Client: The target is a nickel transporter from Pseudomonadota.

Target sequence: MTAFLSLIPVLDLMGGQVVRARAGRRDEYRPLRSVLCGSSRPEAVVEGLLALYPFRRFYIADLDAILGRGDHRAALESLQRAHPALEWWVDAGFADVAAAASWRRGGLRRPVLGSESLAEAPARGDYPDGSVLSLDYRGKDFLGPADLLRDAARWPDDVVAMTLARVGAGAGPDLARLAQLRRLNPACRLYAAGGVRHAADLAALARAGMAGVLLASALHDGALSRAELAAFHDDRPRNATTDARASAPEPDR

Starting minibinder: GLAAISAEIERLEEEHKAALPRLDQGIIDGNRPFAPFSNDGDDEDEDDSEEIKEGKRVAFESFLAARRARREWHRLKKLRARLQ

Computed backbone of the complex, before any changes:
């Protein structure tokens, strides 16, 4: 039996462009797939990633919304119209659950509440359905309201362990951090972010019981082939009662 | 009280406003599009000049400073609203 691990490509949006895709141009001196060295338009990057592998979930960080100097709402709506079956996890700098609730527009558009943007630690029952919590770290330092770590019963069902720019490249995923977070909340679905270099790291995350992983540079650098990605089941079969809103578009789209 | 909270809100607004030009200049000096949220954790290139490395550092630190100021601004705005 192959392992279950949801594979979630990341797009960072600033100034109307995917900024990560342009950084990958440094690999032009090596034979890489041309789709990862092409256009930085969000639509083109998503289509290039889908050509590599039929991903079902994408993570978007709207860096302008996070900074409070604009947003990419129209681009997100265009992506959703073009790909109505994909699930979109979006961090738009939500300061509280009310902002996330007013932003949310359908079951396939899920707000990511980053601990570094949250003004206070929400109670578990206050999260809009389908919310994702991102626990943001810089090295050993947790960024955000301390009560999120002090009282992990507050967490929603889906939690990302997010490293904001790692110090010391090449170390792989922070499995020790993930194990610590698992001990704080044994029941949540925990997602890794940061450090994936190659397929062996994916296997290690699956063995560690992660529900999924956010992927950026490894995809754009060509370090993960279609065959290697296909070794992991994107999702366990969904329970229709539990995940109906998260798995299906709203009827009146 | 309310006066002290309002003064701190204004200070945070100024701090946030000042951080954005530093972020933008750091992106220019780092000679490439900014990527503050790297899930692979590797934003530096060993071939980068010291000037480019400094630009990348300034961009990353300015982004974090702006985000922290905005979070505290939201916190104090909520506190002030509750006290009014």
């Amino acid at each position: 039996m192959t392992a279950f691990l949801s594979l979630i490509p990341v797009l960072d949006l600033m100034g109307g462009q995917v900024v990560r895709a342009r950084a990958g141009r440094r690999d032009e001196y090596r034979p890489l797939r041309s789709v990862l060295c092409g256009s930085s338009r969000p639509e083109a990057v998503v289509e290039g990633l889908l050509a590599l592998y039929p991903f079902r979930r994408f993570y978007i960080a709207d860096l302008d919304a996070i900074l409070g100097r604009g947003d990419h709402r129209a681009a997100l709506e265009s992506l959703q119209r073009a790909h109505p079956a994909l699930e979109w996890w979006v961090d738009a700098g939500f300061a509280d659950v009310a902002a996330a609730a007013s932003w949310r527009r359908g079951g396939l558009r899920r707000p990511v509440l980053g601990s570094e943007s949250l003004a206070e630690a929400p109670a578990r029952g206050d999260y809009p359905d389908g919310s994702v919590l991102s626990l943001d770290y810089r090295g050993k330092d947790f960024l955000g309201p301390a009560d999120l770590l002090r009282d992990a019963a507050r967490w929603p069902d889906d939690v990302v362990a997010m490293t904001l720019a790692r110090v010391g490249a090449g170390a792989g995923p922070d499995l020790a951090r993930l194990a610590q977070l698992r001990r704080l909340n044994p029941a949540c679905r925990l997602y890794a972010a940061g450090g994936v270099r190659h397929a062996a790291d994916l296997a290690a995350l699956a063995r560690a019981g992660m529900a999924g992983v956010l992927l950026a540079s490894a995809l754009h650098d060509g370090a993960l082939s279609r065959a290697e990605l296909a070794a992991f089941h994107d999702d366990r079969p969904r329970n229709a009662t539990t995940d109906a809103r998260a798995s299906a578009p709203e009827p009146d789209r | 009280g309310l006066a002290a909270i309002s003064a701190e809100i204004e200070r945070l607004e100024e701090e946030h406003k000042a951080a954005l030009p530093r972020l933008d200049q750091g992106i220019i000096d780092g000679n490439r599009p900014f990527a503050p949220f790297s899930n692979d954790g590797d934003d530096e290139d060993e071939d980068d000049s010291e000037e480019i490395k400094e630009g990348k550092r300034v961009a990353f630190e300015s982004f974090l400073a702006a985000r922290r100021a905005r979070r505290e601004w939201h916190r104090l705005k909520k506190l002030r609203a509750r006290l009014q």

Consultant: Every structure and binding effect here is a computed prediction, presumably a reasonable guess, but not a measurement.

Client: Quick sanity check on Ala66→Tyr in the binder: gain, loss, or wash?

Consultant: A large predicted loss. Ala66, on helix 2, only grazes the target's Leu67, and with tyrosine the binder cannot be placed reliably. There may be too little room for a ring.

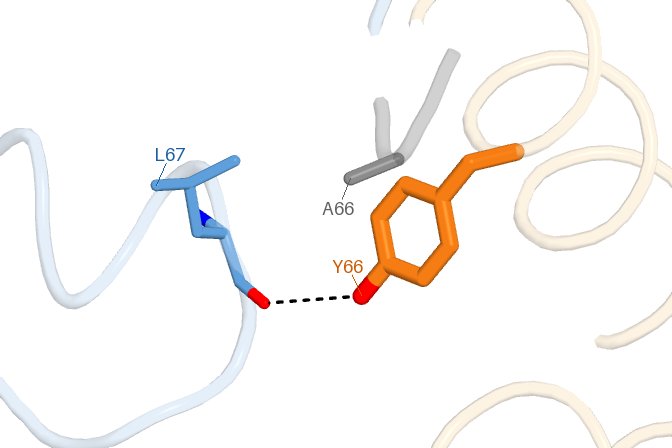
Ala66→Tyr beside target Leu67, with the old side chain in gray, the new one in orange and the target in blue. Dashes in these pictures mark polar contacts in a single prediction; a bond that most other predictions lack is treated as absent in the text.

Client: Can you tell me how binding shifts, if at all, with Asn39→Ser?

Consultant: It is predicted to shift downward. This loop position trades contact with target Val10 for Met162. The binder's Ala35 and Asp40 also gain hydrogen bonds to the target's backbone, so the contacts don't explain the decline.

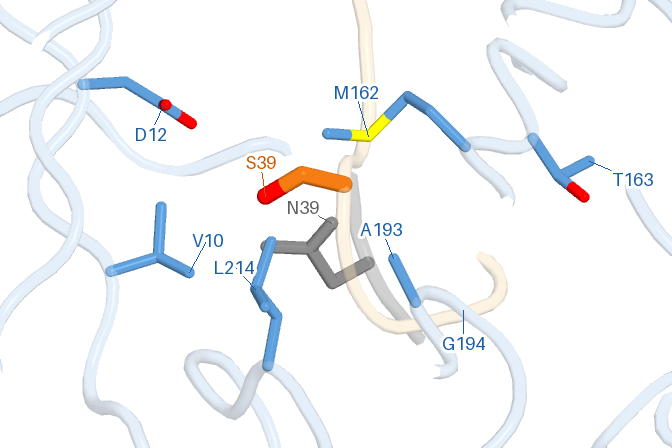
Asn39→Ser among target residues including Val10, Asp12 and Met162.

Client: Briefly: Arg71→Lys and binding?

Consultant: It is expected to impair it severely. Arg71, on helix 2, lies against target Glu116, Ser117 and Leu118 and hydrogen-bonds to the Glu116 backbone. Lysine keeps the charge but yields no dependable complex, suggesting that arginine's reach or its flat, hydrogen-bonding tip matters.

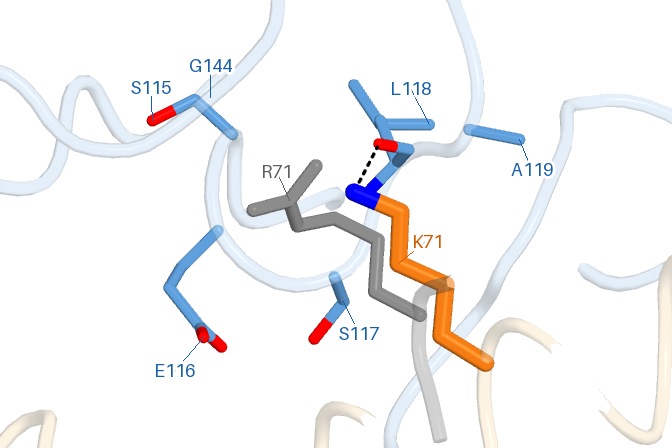
Arg71→Lys near target Glu116, Ser117 and Leu118.

Client: Compare Arg71→Asn with the incumbent, still the starting design: which binds more tightly?

Consultant: The incumbent, by a wide predicted margin. The variant finds no clear placement. Asparagine can donate hydrogen bonds, but is probably too short to reach the target backbone as arginine does.

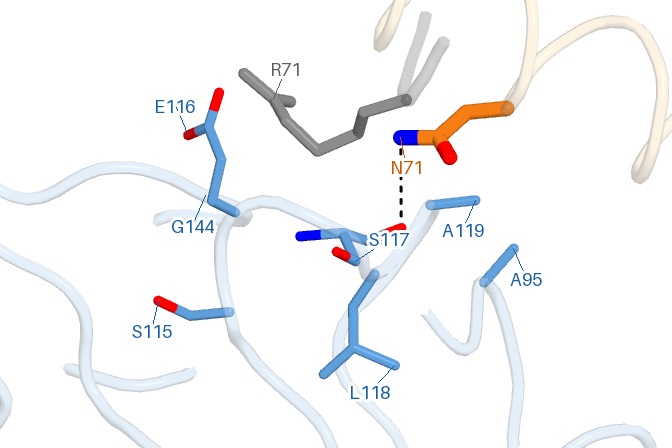
Arg71→Asn with target Ala95, Glu116 and Ser117.

Client: Gain, loss, or wash for Asp24→Glu/Phe63→Ile/Arg82→Asn?

Consultant: A heavy predicted loss, with the binding arrangement uncertain. In the incumbent, Asp24 and Arg82 form salt bridges with target Arg69 and Glu120 respectively, while Phe63 rests against target Leu63 and Leu67. The variant lengthens an acid, removes a ring and drops a charge; any of these could be responsible.

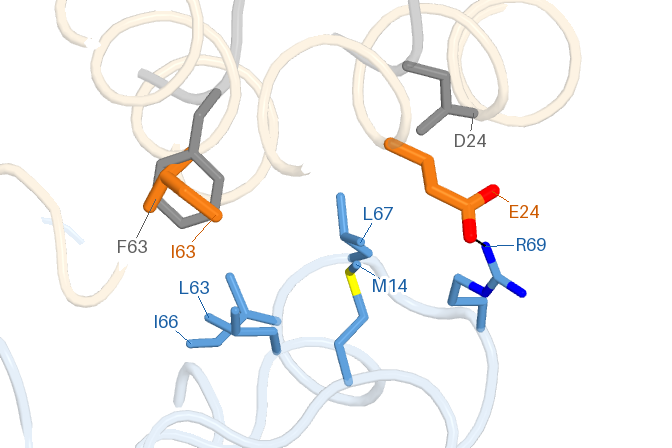
Phe63→Ile and Asp24→Glu with target Leu63, Leu67 and Arg69.

Client: How does binding shift, if at all, with Leu20→Gln?

Consultant: Sharply downward, in the prediction. Leu20, on helix 1, covers target Leu67 and Arg69. The variant has no settled position, plausibly because a polar amide is a poor partner for that leucine.

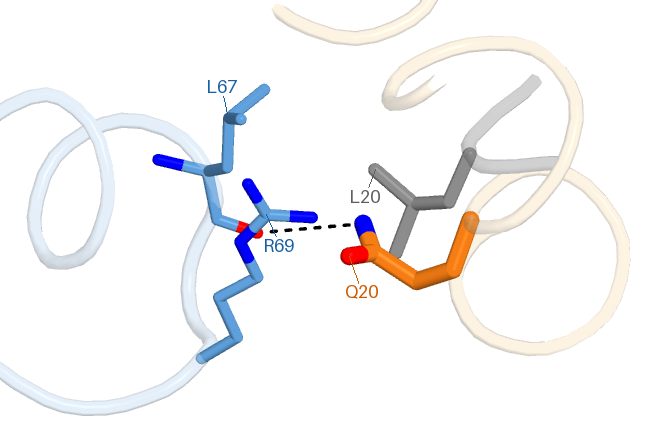
Leu20→Gln beside target Leu67 and Arg69.

Client: Briefly: Leu23→Lys and binding?

Consultant: It badly impairs predicted binding. Leu23, also on helix 1, only brushes target Leu67 and Arg69, yet no trustworthy complex emerges with lysine. A positive charge may be unwelcome beside a leucine and an arginine.

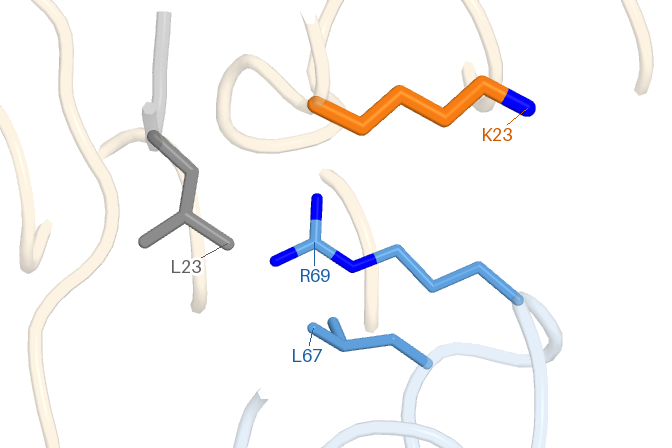
Leu23→Lys, laid onto the incumbent's pose, with target Leu67 and Arg69.

Client: Which binds more tightly, Arg71→Leu or the incumbent?

Consultant: The predictions strongly favor the incumbent and leave the variant's placement unresolved. Leucine offers a greasy surface, but its side chain cannot hydrogen-bond to target Glu116. Taken with lysine and asparagine, this suggests that charge, polarity or bulk alone cannot replace arginine.

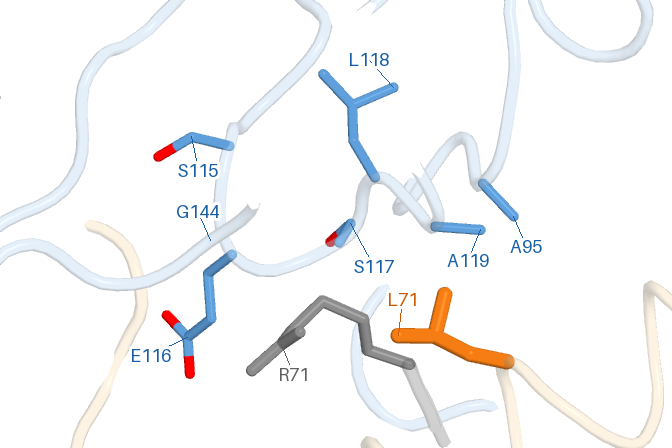
Arg71→Leu with target Glu116, Ser117 and Leu118.

Client: Quick check on Pro36→Phe/Gly41→Asp/Glu46→Asp: gain, loss, or wash?

Consultant: A large computed loss, without a reliable fit. In the incumbent's loop, Pro36 sits against target Leu63, Gly41 skims target Arg166, and Glu46 has no lasting partner. Replacing rigid proline and flexible glycine could reshape the loop, but the effects cannot be separated.

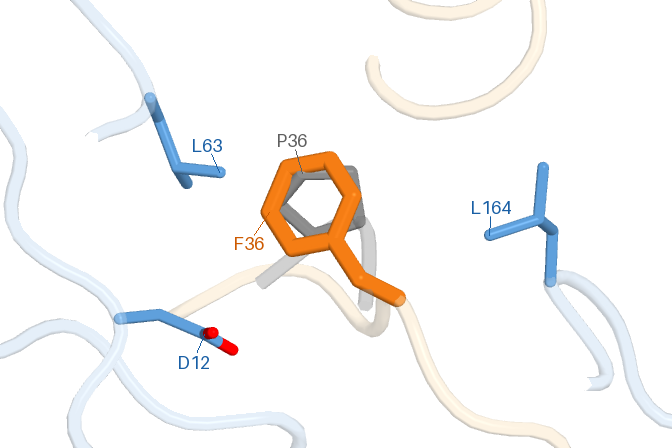
Pro36→Phe near target Asp12, Leu63 and Leu164.

Client: Could you tell me how binding shifts with Arg67→Phe?

Consultant: It is modelled as falling steeply, with no clear docking. Arg67, on helix 2, contacts target Ile66, forms salt bridges with Asp91 and Glu116, and hydrogen-bonds to Ser117. A neutral ring cannot supply those polar interactions, which likely makes it a poor match for this acidic site.

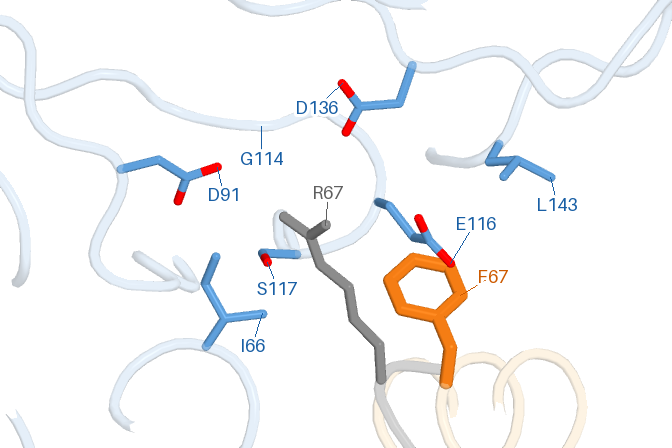
Arg67→Phe, laid onto the incumbent's pose, with target Ile66, Asp91, Glu116 and Ser117.

Client: Briefly: Asn39→Ile and binding?

Consultant: It greatly improves predicted binding, and this variant becomes the incumbent. Position 39 gives up target Val10 and only lightly meets Ala165 and Ala216. Meanwhile, the binder's Phe37 settles against target Asp12 and Ala61, its backbone hydrogen-bonding to Asp12, although binder Arg67 loses its bridge to target Asp91. The benefit seems indirect: isoleucine may favor a loop shape that seats Phe37.

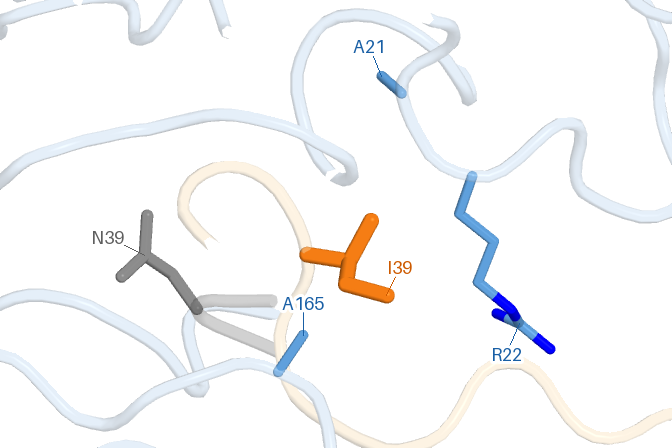
Asn39→Ile, with the old binder laid onto the new pose, near target Ala21, Arg22 and Ala165.

Client: Compare His16→Gln with this new incumbent: which binds more tightly?

Consultant: Neither; they look about equivalent in the predictions, so histidine stays. His16, on helix 1, hydrogen-bonds to the backbone of target Leu67, whereas glutamine has no consistent partner. Binder Leu23 also loses Leu67, while binder Ala35 gains target Arg20. That hydrogen bond appears dispensable, or its loss is offset.

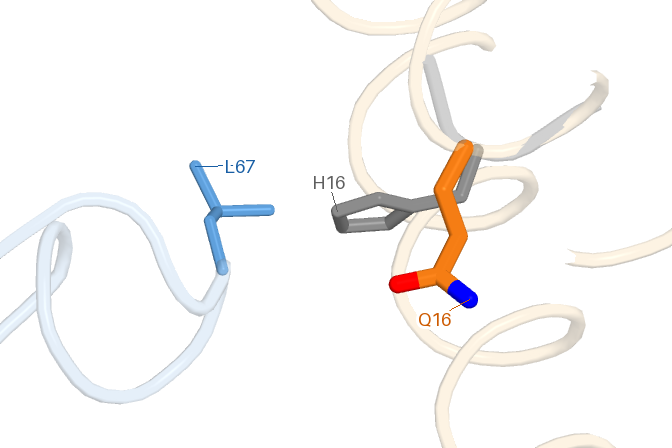
His16→Gln beside target Leu67.

Client: Sanity check on Phe60→Met/His74→Val/Lys78→Leu: gain, loss, or wash?

Consultant: A large predicted loss. Along helix 2, Phe60 leans on target Arg138, Leu164 and Ala165, while methionine merely grazes the latter two. Val74 keeps histidine's contact with target Ala95, but Leu78 forfeits the salt bridge to target Asp96. The binder also shifts, and its Phe37 loses the hydrogen bond to target Asp12. No single mutation can be blamed.

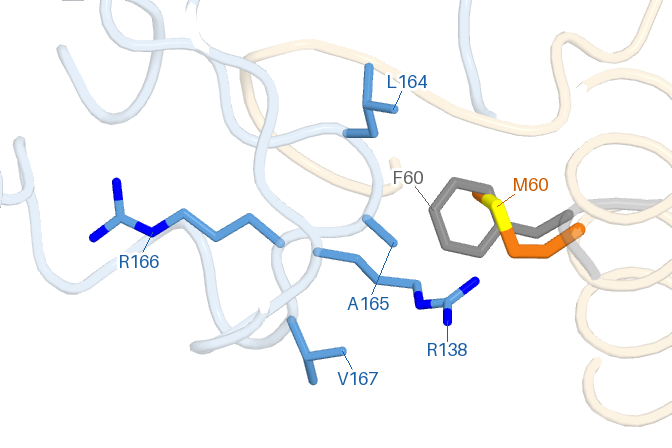
Phe60→Met with target Arg138, Leu164 and Ala165.

Client: How does binding shift, if at all, with Ser38→Tyr?

Consultant: Far downward, by prediction. In the loop, serine makes only glancing contacts, including with target Asp12 and Arg20. Tyrosine presses against target Asp12 and Ala61, but the binder moves, its Leu23 and Pro36 losing target Leu67 and Leu63 respectively. The new ring may compete for the space Phe37 uses.

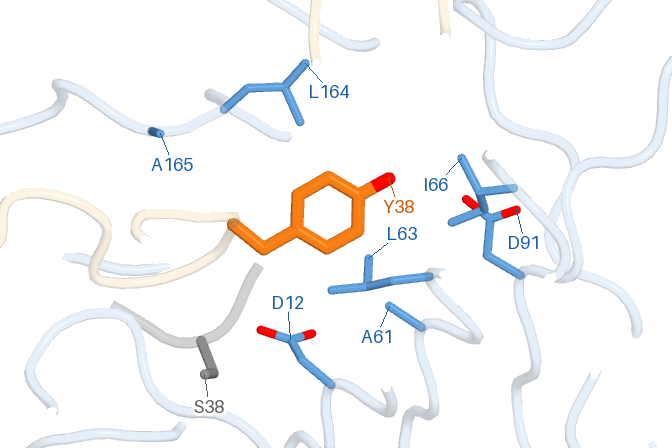
Ser38→Tyr, with the old binder laid onto the new pose, near target Asp12, Ala61 and Leu63.

Client: Briefly: Phe34→Ile/Asp42→Glu/Arg71→Lys and binding?

Consultant: They are expected to impair it greatly, and no convincing complex appears. The loop's Phe34 has only faint contact with target Met14, Val19 and Leu63, as does Asp42 with target Arg166. Arg71 holds the backbone of target Glu116, and its replacement is the leading suspect, since lysine alone is so damaging in the starting design.

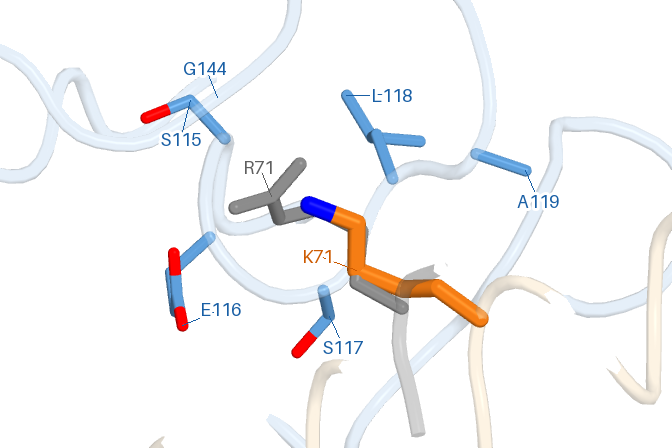
Arg71→Lys with target Glu116, Ser117, Leu118 and Gly144.

Client: Which binds more tightly, Leu23→Met/Arg32→Gly/Pro33→Asp or the incumbent?

Consultant: The variant is predicted to, and becomes the incumbent. Met23 keeps leucine's contact with target Leu67, and loop position 32 has no stable partner before or after. Where Pro33 hardly reaches target Arg20, aspartate forms a salt bridge. Binder Phe34 and Ala35 gain contacts with target Leu63 and Arg20 respectively, while binder Leu20 loses target Arg69. The new charge pair is a plausible cause, but no variant isolates it.

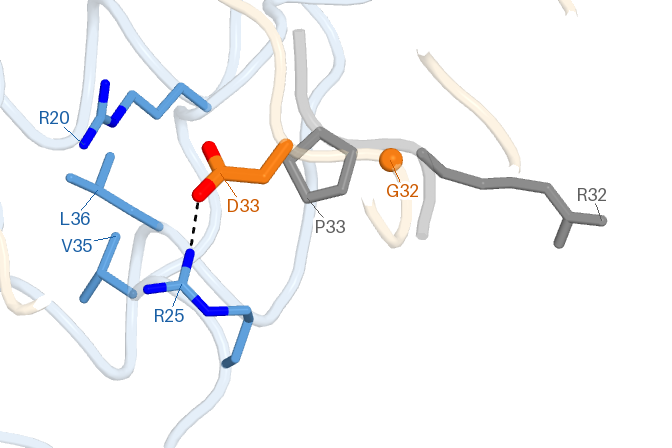
Pro33→Asp and Arg32→Gly with target Arg20 and Arg25.

Client: Gain, loss, or wash for Ala35→Ile/Asp45→Ser/Asp47→Glu?

Consultant: A large modelled loss, leaving the binder's position in doubt. In the incumbent's loop, Ala35 nestles against target Arg20, Asp45 brushes target Arg166, and Asp47 has no regular contact. Crowding by isoleucine or the loss of a negative charge might contribute, but the cause is unresolved.

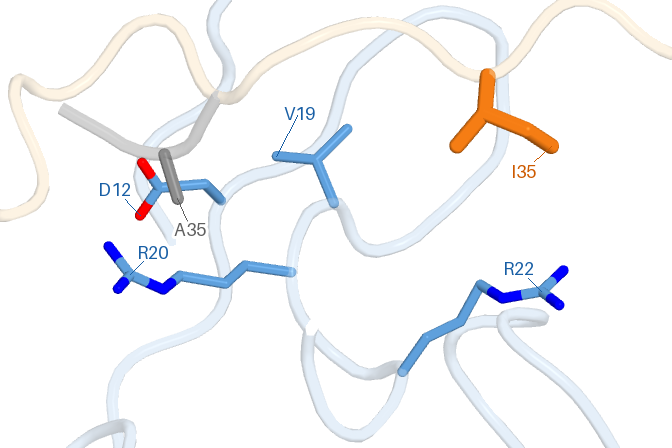
Ala35→Ile, laid onto the incumbent's pose, with target Asp12, Val19, Arg20 and Arg22.

Client: Can you tell me how binding shifts, if at all, with Leu64→Glu?

Consultant: Predicted binding doesn't appreciably shift, so the incumbent stays. Leu64, on helix 2, rests against target Arg138. Glutamate instead lies near the like-charged target Glu116, and binder Arg68 comes close to Arg138. New contacts from binder Leu20 to target Arg69 and binder Asp40 to target Val196 may offset those repulsions.

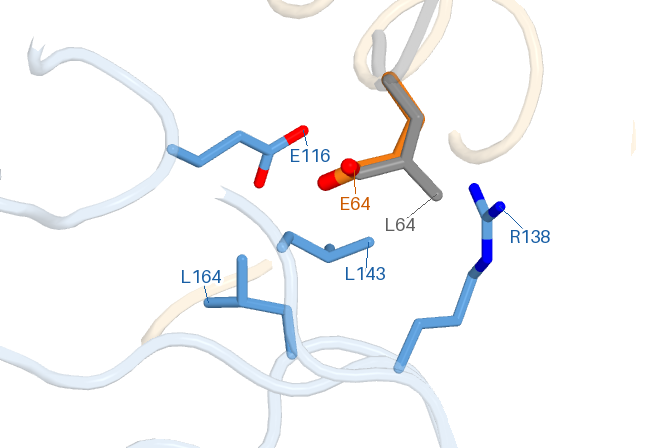
Leu64→Glu with target Glu116, Arg138, Leu143 and Leu164.

Client: Which design comes out best overall?

Consultant: The one carrying Leu23→Met/Arg32→Gly/Pro33→Asp/Asn39→Ile. It is predicted to bind far better than the start, and its interface is modelled with confidence.

Final sequence: GLAAISAEIERLEEEHKAALPRMDQGIIDGNGDFAPFSIDGDDEDEDDSEEIKEGKRVAFESFLAARRARREWHRLKKLRARLQ

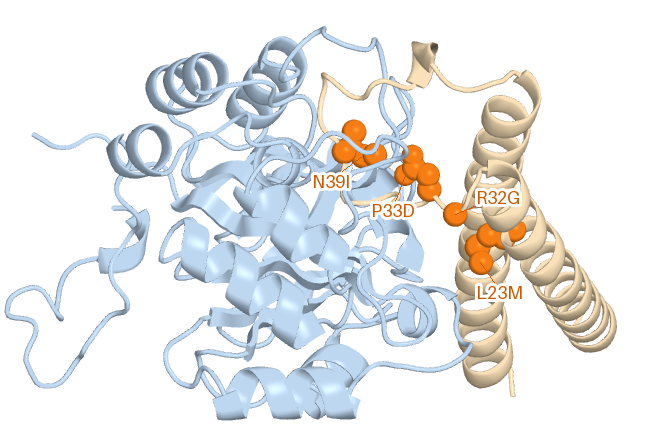
The whole final complex, with the target in pale blue, the binder in pale orange and the side chains that differ from the start as orange spheres.

Client: What does this target want from a binder?

Consultant: On binder helix 2, the predictions favor two arginines: Arg67, which ends up pairing with target Glu116 and Asp136, and Arg71, lying along target Glu116 to Leu118. On helix 1, they favor hydrophobic side chains at 20 and 23 to cover target Leu67. The binder's Phe60 and Phe63 add nonpolar contact, and its Asp24, Lys78 and Arg82 add salt bridges, though their individual worth is unknown.

In the binder's loop, they favor isoleucine at 39 and a small residue at 38, with Phe37 seated among target Ala61, Leu63, Ile66, Met162 and Leu164. Binder Asp33 and Asp43 complement target Arg20, with Asp43 also reaching Arg166, while binder Asp40 hydrogen-bonds to the target backbone from Ala216 to Ala218.

Binder positions 16 and 64 each tolerate the one substitution tried. The predictions argue against large rings at 38 or 66, polar or charged replacements at 20 or 23, and giving up Arg67 or Arg71, even for lysine at 71.